The target is the siroheme decarboxylase AsnC-like ligand binding domain-containing protein from unclassified Candidatus Accumulibacter.

Target sequence: MGGAFVLAAMAVPESDWLRVRAIVDSLPEVAHNYRRESDRNSAFNMWFVLATESAAGIAAAIGRIEERSGLPVFAFPKLREYFVEMKLAVRT

Starting nanobody binder, numbered sequentially along the chain: QVQLQESGGGLVQAGGSLRLSCAASGNTSSINKTGWYRQAPGKEREFVAGISDVRTFYADSVKGRFTISRDNAKNTVYLQMNSLKPEDTAVYYCAANSFDYPGLYWGQGTQVTVSS

Predicted structure:
Amino acid sequence: MGGAFVLAAMAVPESDWLRVRAIVDSLPEVAHNYRRESDRNSAFNMWFVLATESAAGIAAAIGRIEERSGLPVFAFPKLREYFVEMKLAVRT
Amino acid sequence: QVQLQESGGGLVQAGGSLRLSCAASGNTSSINKTGWYRQAPGKEREFVAGISDVRTFYADSVKGRFTISRDNAKNTVYLQMNSLKPEDTAVYYCAANSFDYPGLYWGQGTQVTVSS
């Protein structure tokens, strides 16, 4: 429905998991927030989709998550389909 | 593809300082964020500090002691580590996110050892 759509990821320490999950889930722009076992190469264990009216809305949502959590959000606008296909892939 | 090369690690006494460098090469224009992670023996790799065009990030355990900065002309990110503690002993890894890769690019790591 929205004009902009981005796959996002975070490397969240276990001690911060519940706090950060609550922050991310509080944003109306966030969909499909799920946990994935991190691997040595990515370190990403929290994944979600950001969907908004515009690219500026995506940047604003990322900024709010980063400000509230203190952790970087990593965006993959061109790789959404690749990540969906790879979420069940064998680790290497 | 992006290559990262760390430098600046070593042995230092508690209270001392080190500056780590992370030089990036390859497709550096696609880099969105660059940061530092560390891994001590027997522990999971943990976030230390990060930098993007809009902000810097610090783990609570290093705030006030470590400063991340960037020199875009040199494609290099720095981690200034002051007031080092034995708990800072770890292998420090530079990592970069690129818009066209579904993960982080990692350097090989540089050892920082802080003796008491």

All structures and binding changes described here are computed predictions, unconfirmed by measurement.

## Step 1: p.Tyr101Leu

The binder's Tyr101, in the CDR3 loop, only grazes target Phe76 and Leu79. With leucine in its place, predicted binding is essentially unchanged. Leu101 makes no lasting contact, while binder Lys33 gains packing against target Val73. The aromatic ring seems to contribute little, and the starting design remains the baseline.

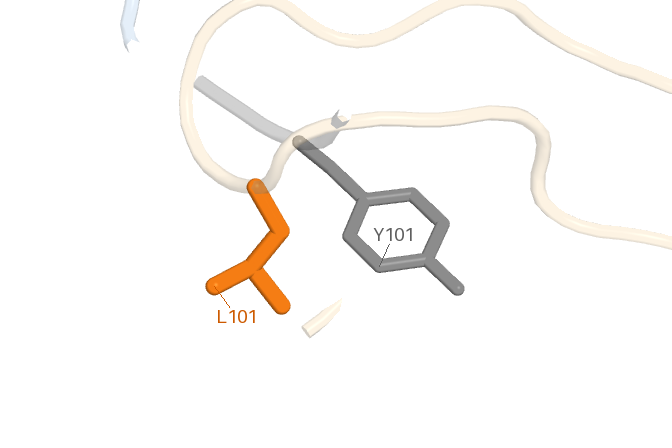
Close-up of p.Tyr101Leu with the old binder laid onto the new pose, the old side chain gray and the new one orange; target residues, blue in close-ups, are too distant to appear here. Dashes in these pictures mark polar contacts in a single prediction; the text follows the consensus of the predictions, so the two can differ.

## Step 2: p.Phe57Ala

This swap trims Phe57 in the binder's CDR2, which lies against target Glu66, Gly70, Leu71 and Pro72. Predicted binding is reduced, so phenylalanine stays. The variant cannot be placed reliably on the target, but a methyl group is probably too small to cover this largely nonpolar patch.

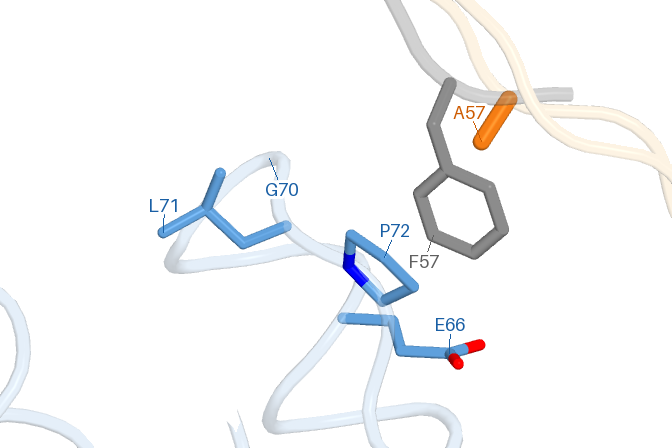
The p.Phe57Ala swap beside target Glu66, Gly70, Leu71 and Pro72.

## Step 3: p.Asn97Leu

Binder Asn97, in CDR3, rests on Phe74 in a target strand. Swapping it for leucine reduces predicted binding, and the baseline is kept. No dependable pose emerges to explain why. Leucine usually suits an aromatic neighbour, so its extra bulk may be the problem.

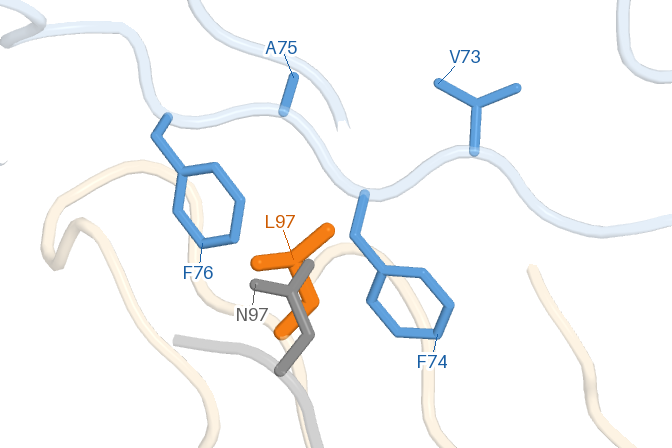
The p.Asn97Leu swap with target Val73, Phe74, Ala75 and Phe76.

## Step 4: p.Phe99Asn

Phe99 in the binder's CDR3 brushes target Ala75, Pro77 and Leu79. Asparagine leaves predicted binding about the same and is not carried forward. Asn99 has similarly faint contact with target Phe76, Pro77 and Lys78, which suggests that neither side chain does much at the interface.

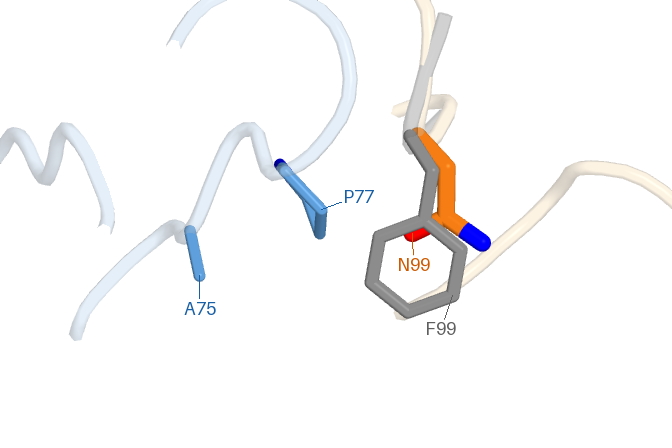
The p.Phe99Asn swap near target Ala75 and Pro77.

## Step 5: p.Asn97Gly

Glycine removes the side chain of binder Asn97, the residue resting on target Phe74. Predicted binding is improved, and this variant becomes the baseline.

Gly97 hardly reaches Phe74. Elsewhere, binder Pro102 gains contact with target Trp47, while binder framework residue Trp106 loses its packing and backbone hydrogen bond with target Asn41. Taken with the leucine result, this suggests that position 97 is short of room, and that glycine lets CDR3 settle more favorably.

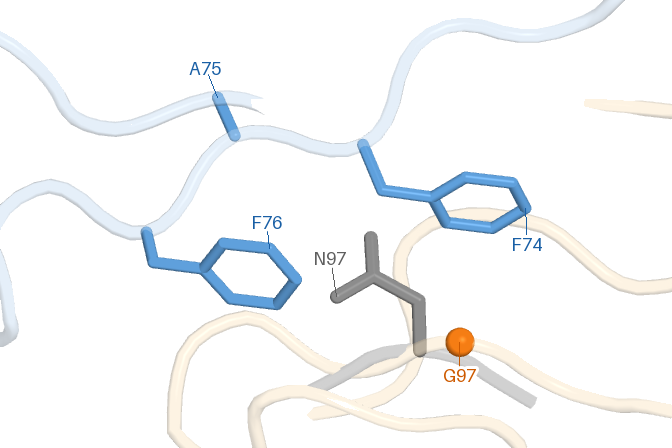
The p.Asn97Gly swap with target Phe74, Ala75 and Phe76.

## Step 6: p.Phe57Tyr

Tyrosine adds a hydroxyl to binder Phe57, which now touches target Glu66, Leu71 and Pro72. The result is reduced predicted binding, and the swap is dropped. Tyr57 hydrogen-bonds to Glu66 and still meets Glu66 and Pro72, but loses Leu71. A polar group must shed water to enter an interface, and the new bond may not repay that cost.

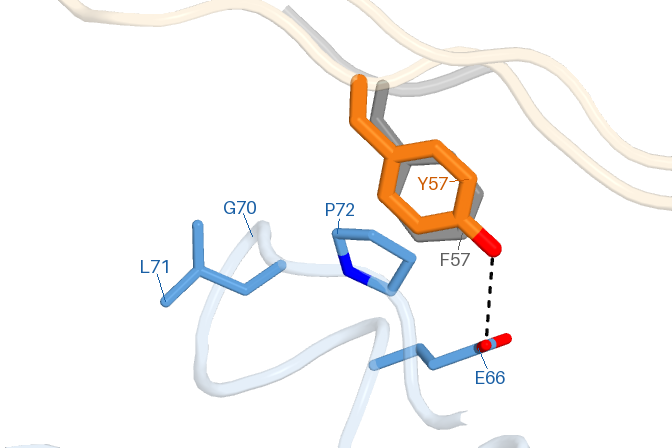
The p.Phe57Tyr swap beside target Glu66, Gly70, Leu71 and Pro72.

## Step 7: p.Arg55Gln and p.Phe99Tyr

Two binder residues change together. Arg55, in CDR2, forms salt bridges with Glu66 and Glu67 on a target helix, while Phe99 skims target Ala75, Phe76, Pro77 and Leu79. Predicted binding is sharply reduced, and neither swap is kept.

The pose is too uncertain to show new contacts. Losing a positive charge beside the glutamates is the likelier cause, since position 99 tolerates asparagine, but this step cannot separate the swaps.

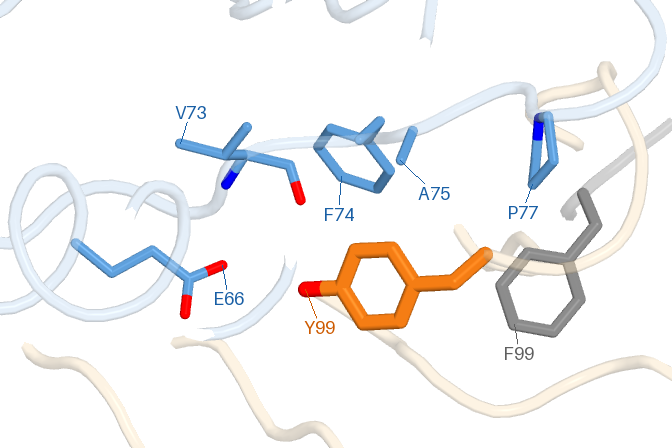
The p.Phe99Tyr swap, with the variant laid onto the earlier design's pose, and target Glu66, Val73, Phe74, Ala75 and Pro77.

## Step 8: p.Leu104Met

Leu104 in the binder's CDR3 nestles against target Ala43, Phe44 and Phe74. Predicted binding is effectively unchanged by methionine, so the baseline keeps leucine. Met104 touches the same residues, and this hydrophobic patch appears to accept either of these similarly sized nonpolar side chains.

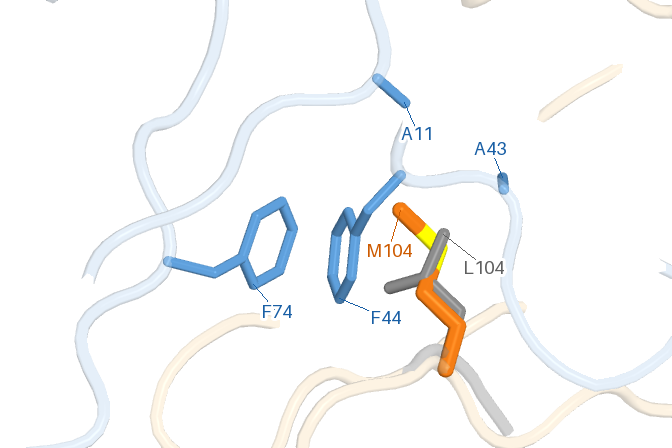
The p.Leu104Met swap among target Ala11, Ala43, Phe44 and Phe74.

## Step 9: p.Phe57His and p.Ser98Gly

Binder Phe57 covers target Glu66, Leu71 and Pro72, whereas binder Ser98, in CDR3, just reaches target Phe76. Together the swaps reduce predicted binding, and both are set aside.

His57 touches and hydrogen-bonds to Glu66 but gives up Leu71 and Pro72, and Gly98 grazes target Ala75 and Phe76. Binder Lys33 also loses Pro72, while binder Glu44 gains a hydrogen bond to the backbone of target Glu14. As with tyrosine, trading nonpolar contact for a polar bond may be unfavorable at 57, though Gly98 could contribute.

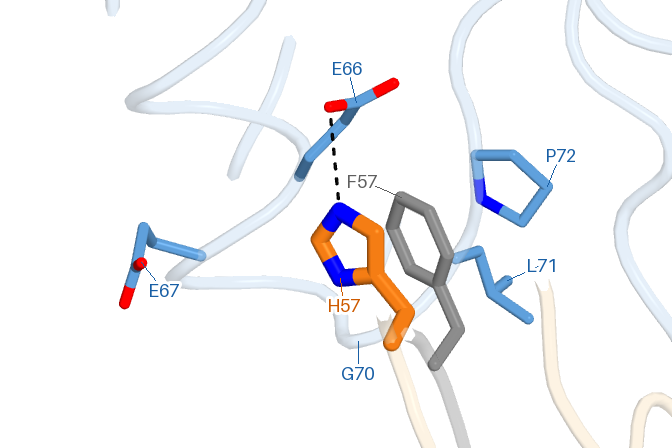
The p.Phe57His swap with target Glu66, Glu67, Gly70, Leu71 and Pro72.

## Step 10: p.Asp100Trp

A large aromatic replaces Asp100 in the binder's CDR3, which has only slight contact with target Leu79. Predicted binding is reduced, and aspartate stays. Trp100 leans on target Lys78, but binder Pro102 loses target Tyr82. The bulky ring may gain its contact by disturbing a more useful one along the loop.

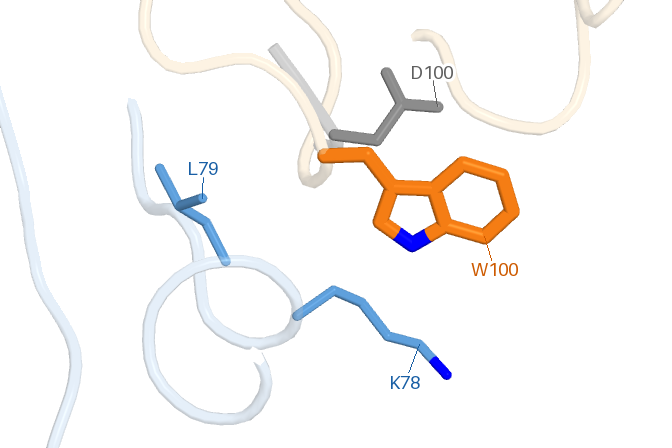
The p.Asp100Trp swap near target Lys78 and Leu79.

## Step 11: p.Lys33Asn and p.Gly103Met

Lys33, in the binder's CDR1, makes a salt bridge with target Glu66, hydrogen-bonds to the backbone of Val73 and lies against Pro72 and Phe74. Binder Gly103, in CDR3, lightly touches target Asn41, Ser42, Phe44 and Phe76. With both swapped, predicted binding is greatly reduced, and the baseline stands.

No trustworthy pose is available. Asparagine lacks lysine's charge and reach, which could explain the loss, but methionine might also crowd the space around position 103.

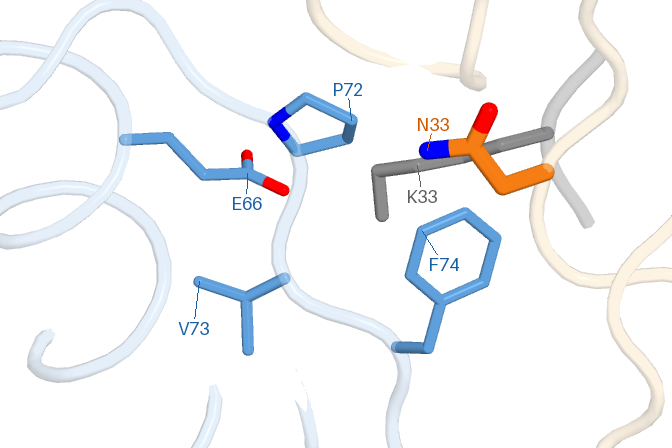
The p.Lys33Asn swap with target Glu66, Pro72, Val73 and Phe74.

## Step 12: p.Phe99Ala and p.Gly103Asn

Both binder residues make only glancing contacts, Phe99 with target Ala75, Phe76, Pro77 and Leu79, and Gly103 with target Asn41, Ser42, Phe44 and Phe76. The pair improves predicted binding, and both swaps enter the baseline.

Ala99 keeps the same faint contacts. Asn103 hydrogen-bonds to the backbone of target Asn41 and Ala43 and sits against Ser42. An amide can both donate and accept hydrogen bonds, which suits exposed backbone. That is a plausible source of the gain, although a contribution from Ala99 cannot be excluded.

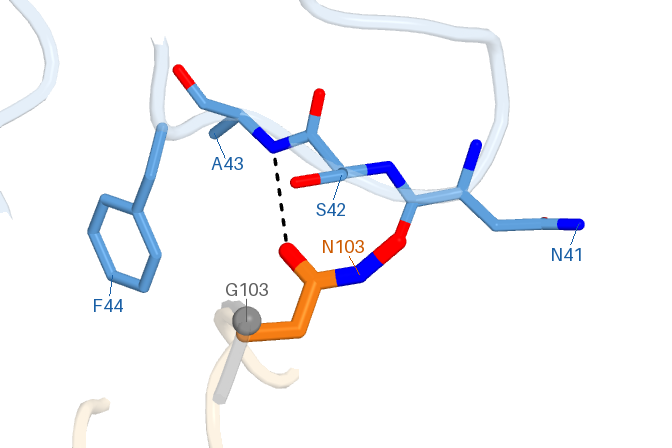
The p.Gly103Asn swap beside target Asn41, Ser42, Ala43 and Phe44.

## Step 13: p.Asn103Thr

Threonine replaces binder Asn103, which bonds to the backbone of target Asn41 and Ala43 and touches Ser42. Predicted binding is reduced, so asparagine is retained. Thr103 keeps only the bond to Asn41, and binder Leu104 loses contact with Ala43. The shorter, branched side chain probably cannot span this target loop as the amide does.

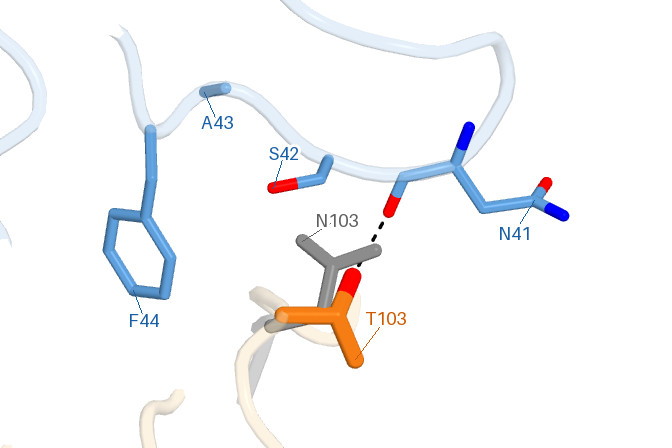
The p.Asn103Thr swap beside target Asn41, Ser42, Ala43 and Phe44.

## Step 14: p.Pro102Gly

Pro102 in the binder's CDR3 is tucked against target Trp47, Phe76, Leu79 and Tyr82. Glycine brings a large reduction in predicted binding and is discarded. Gly102 holds no stable contact, the binder shifts on the target, and binder Asn103 loses its bond to target Asn41. Proline likely both fills a mostly aromatic hollow and stiffens the loop, and glycine can do neither.

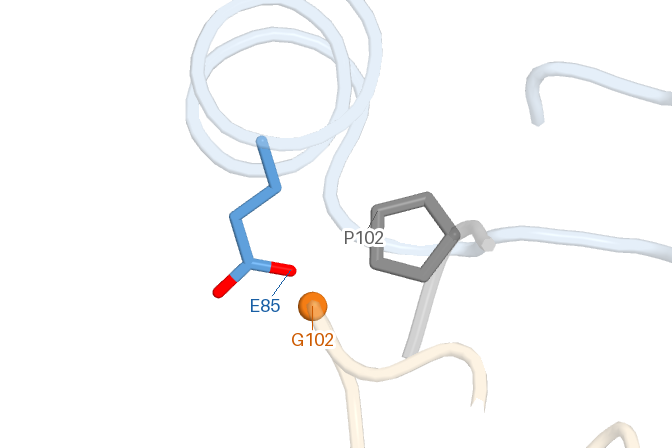
The p.Pro102Gly swap, with the old binder laid onto the new pose, and target Glu85.

## Step 15: p.Arg55Tyr

Binder Arg55 lies along target Glu66 and pairs its charge with Glu66 and Glu67. When it alone becomes tyrosine, predicted binding is strongly reduced, and arginine stays. The variant has no reliable pose. Both designs with a neutral residue here fare poorly, supporting the inference that this acidic helix needs a positive partner.

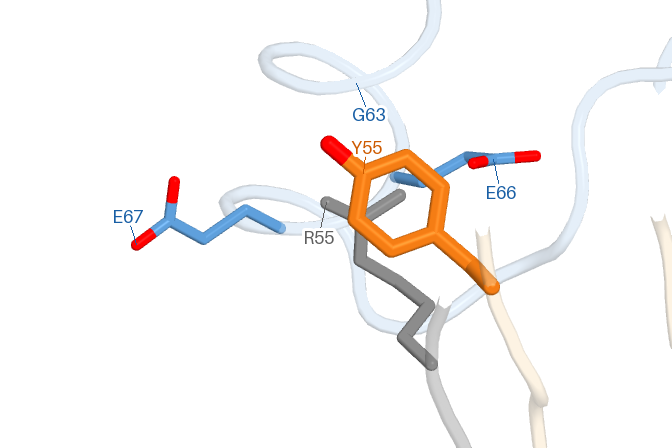
The p.Arg55Tyr swap near target Gly63, Glu66 and Glu67.

## Step 16: p.Phe57Leu

In the current baseline, binder Phe57 contacts target Glu66, Gly70, Leu71 and Pro72. With leucine, predicted binding is improved, and the swap is carried forward.

Leu57 touches just Glu66 and Pro72. Binder Lys33 loses Pro72, and binder Arg55 loses its packing against Glu66 and its salt bridge with Glu67, though it keeps the bridge to Glu66. These losses do not explain the gain. Leucine may simply fit more comfortably, being nonpolar, larger than alanine and smaller than phenylalanine.

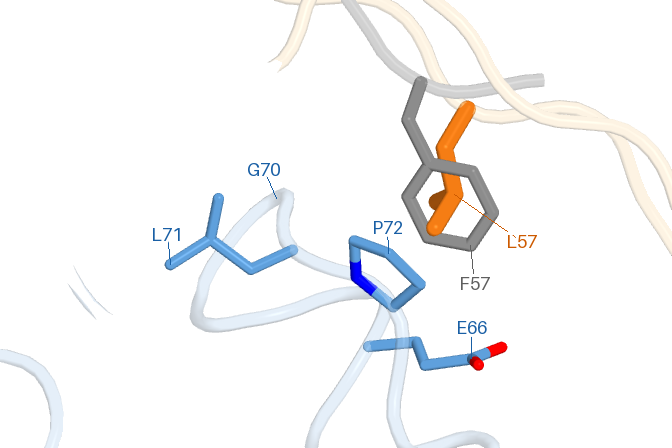
The p.Phe57Leu swap beside target Glu66, Gly70, Leu71 and Pro72.

## The final design

The best design carries p.Phe57Leu, p.Asn97Gly, p.Phe99Ala and p.Gly103Asn. Its predicted binding is greatly improved over the start, and its interface is modelled with confidence.

Final sequence: QVQLQESGGGLVQAGGSLRLSCAASGNTSSINKTGWYRQAPGKEREFVAGISDVRTLYADSVKGRFTISRDNAKNTVYLQMNSLKPEDTAVYYCAAGSADYPNLYWGQGTQVTVSS

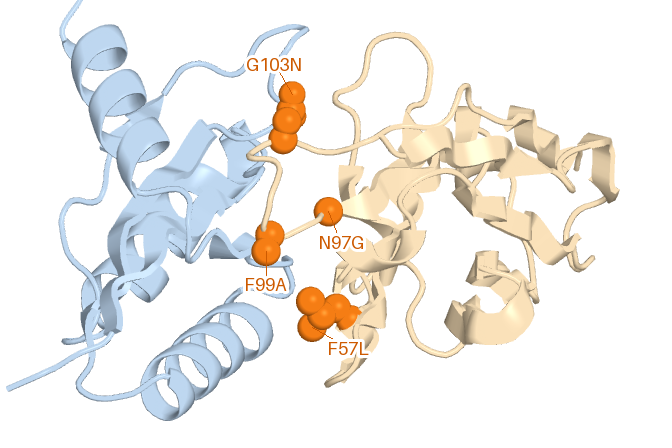
The whole final complex, with the target pale blue, the binder pale orange and the side chains that differ from the start as orange spheres.

## What this target wants

The predictions favor long, positive side chains at binder positions 33 and 55, facing target Glu66. Nearby, they favor medium-sized, nonpolar leucine at 57 against target Pro72. The binder's framework adds Phe47 on target Leu71 and Pro72, and Glu44 on target Pro13, though no step tests either.

In CDR3, the preferred arrangement has Pro102 against target Trp47, Phe76, Leu79 and Tyr82, Asn103 bonding to the backbone of target Asn41 and Ala43, and leucine or methionine at 104 against target Phe44 and Phe74. Glycine is favored at binder position 97, while 99 and 101 appear tolerant.

The predictions argue against removing the binder's positive charges at 33 and 55 or its proline at 102, adding bulk at 97 or 100, shortening 103 to threonine, and putting a tiny or polar side chain at 57, even one that offers a new hydrogen bond.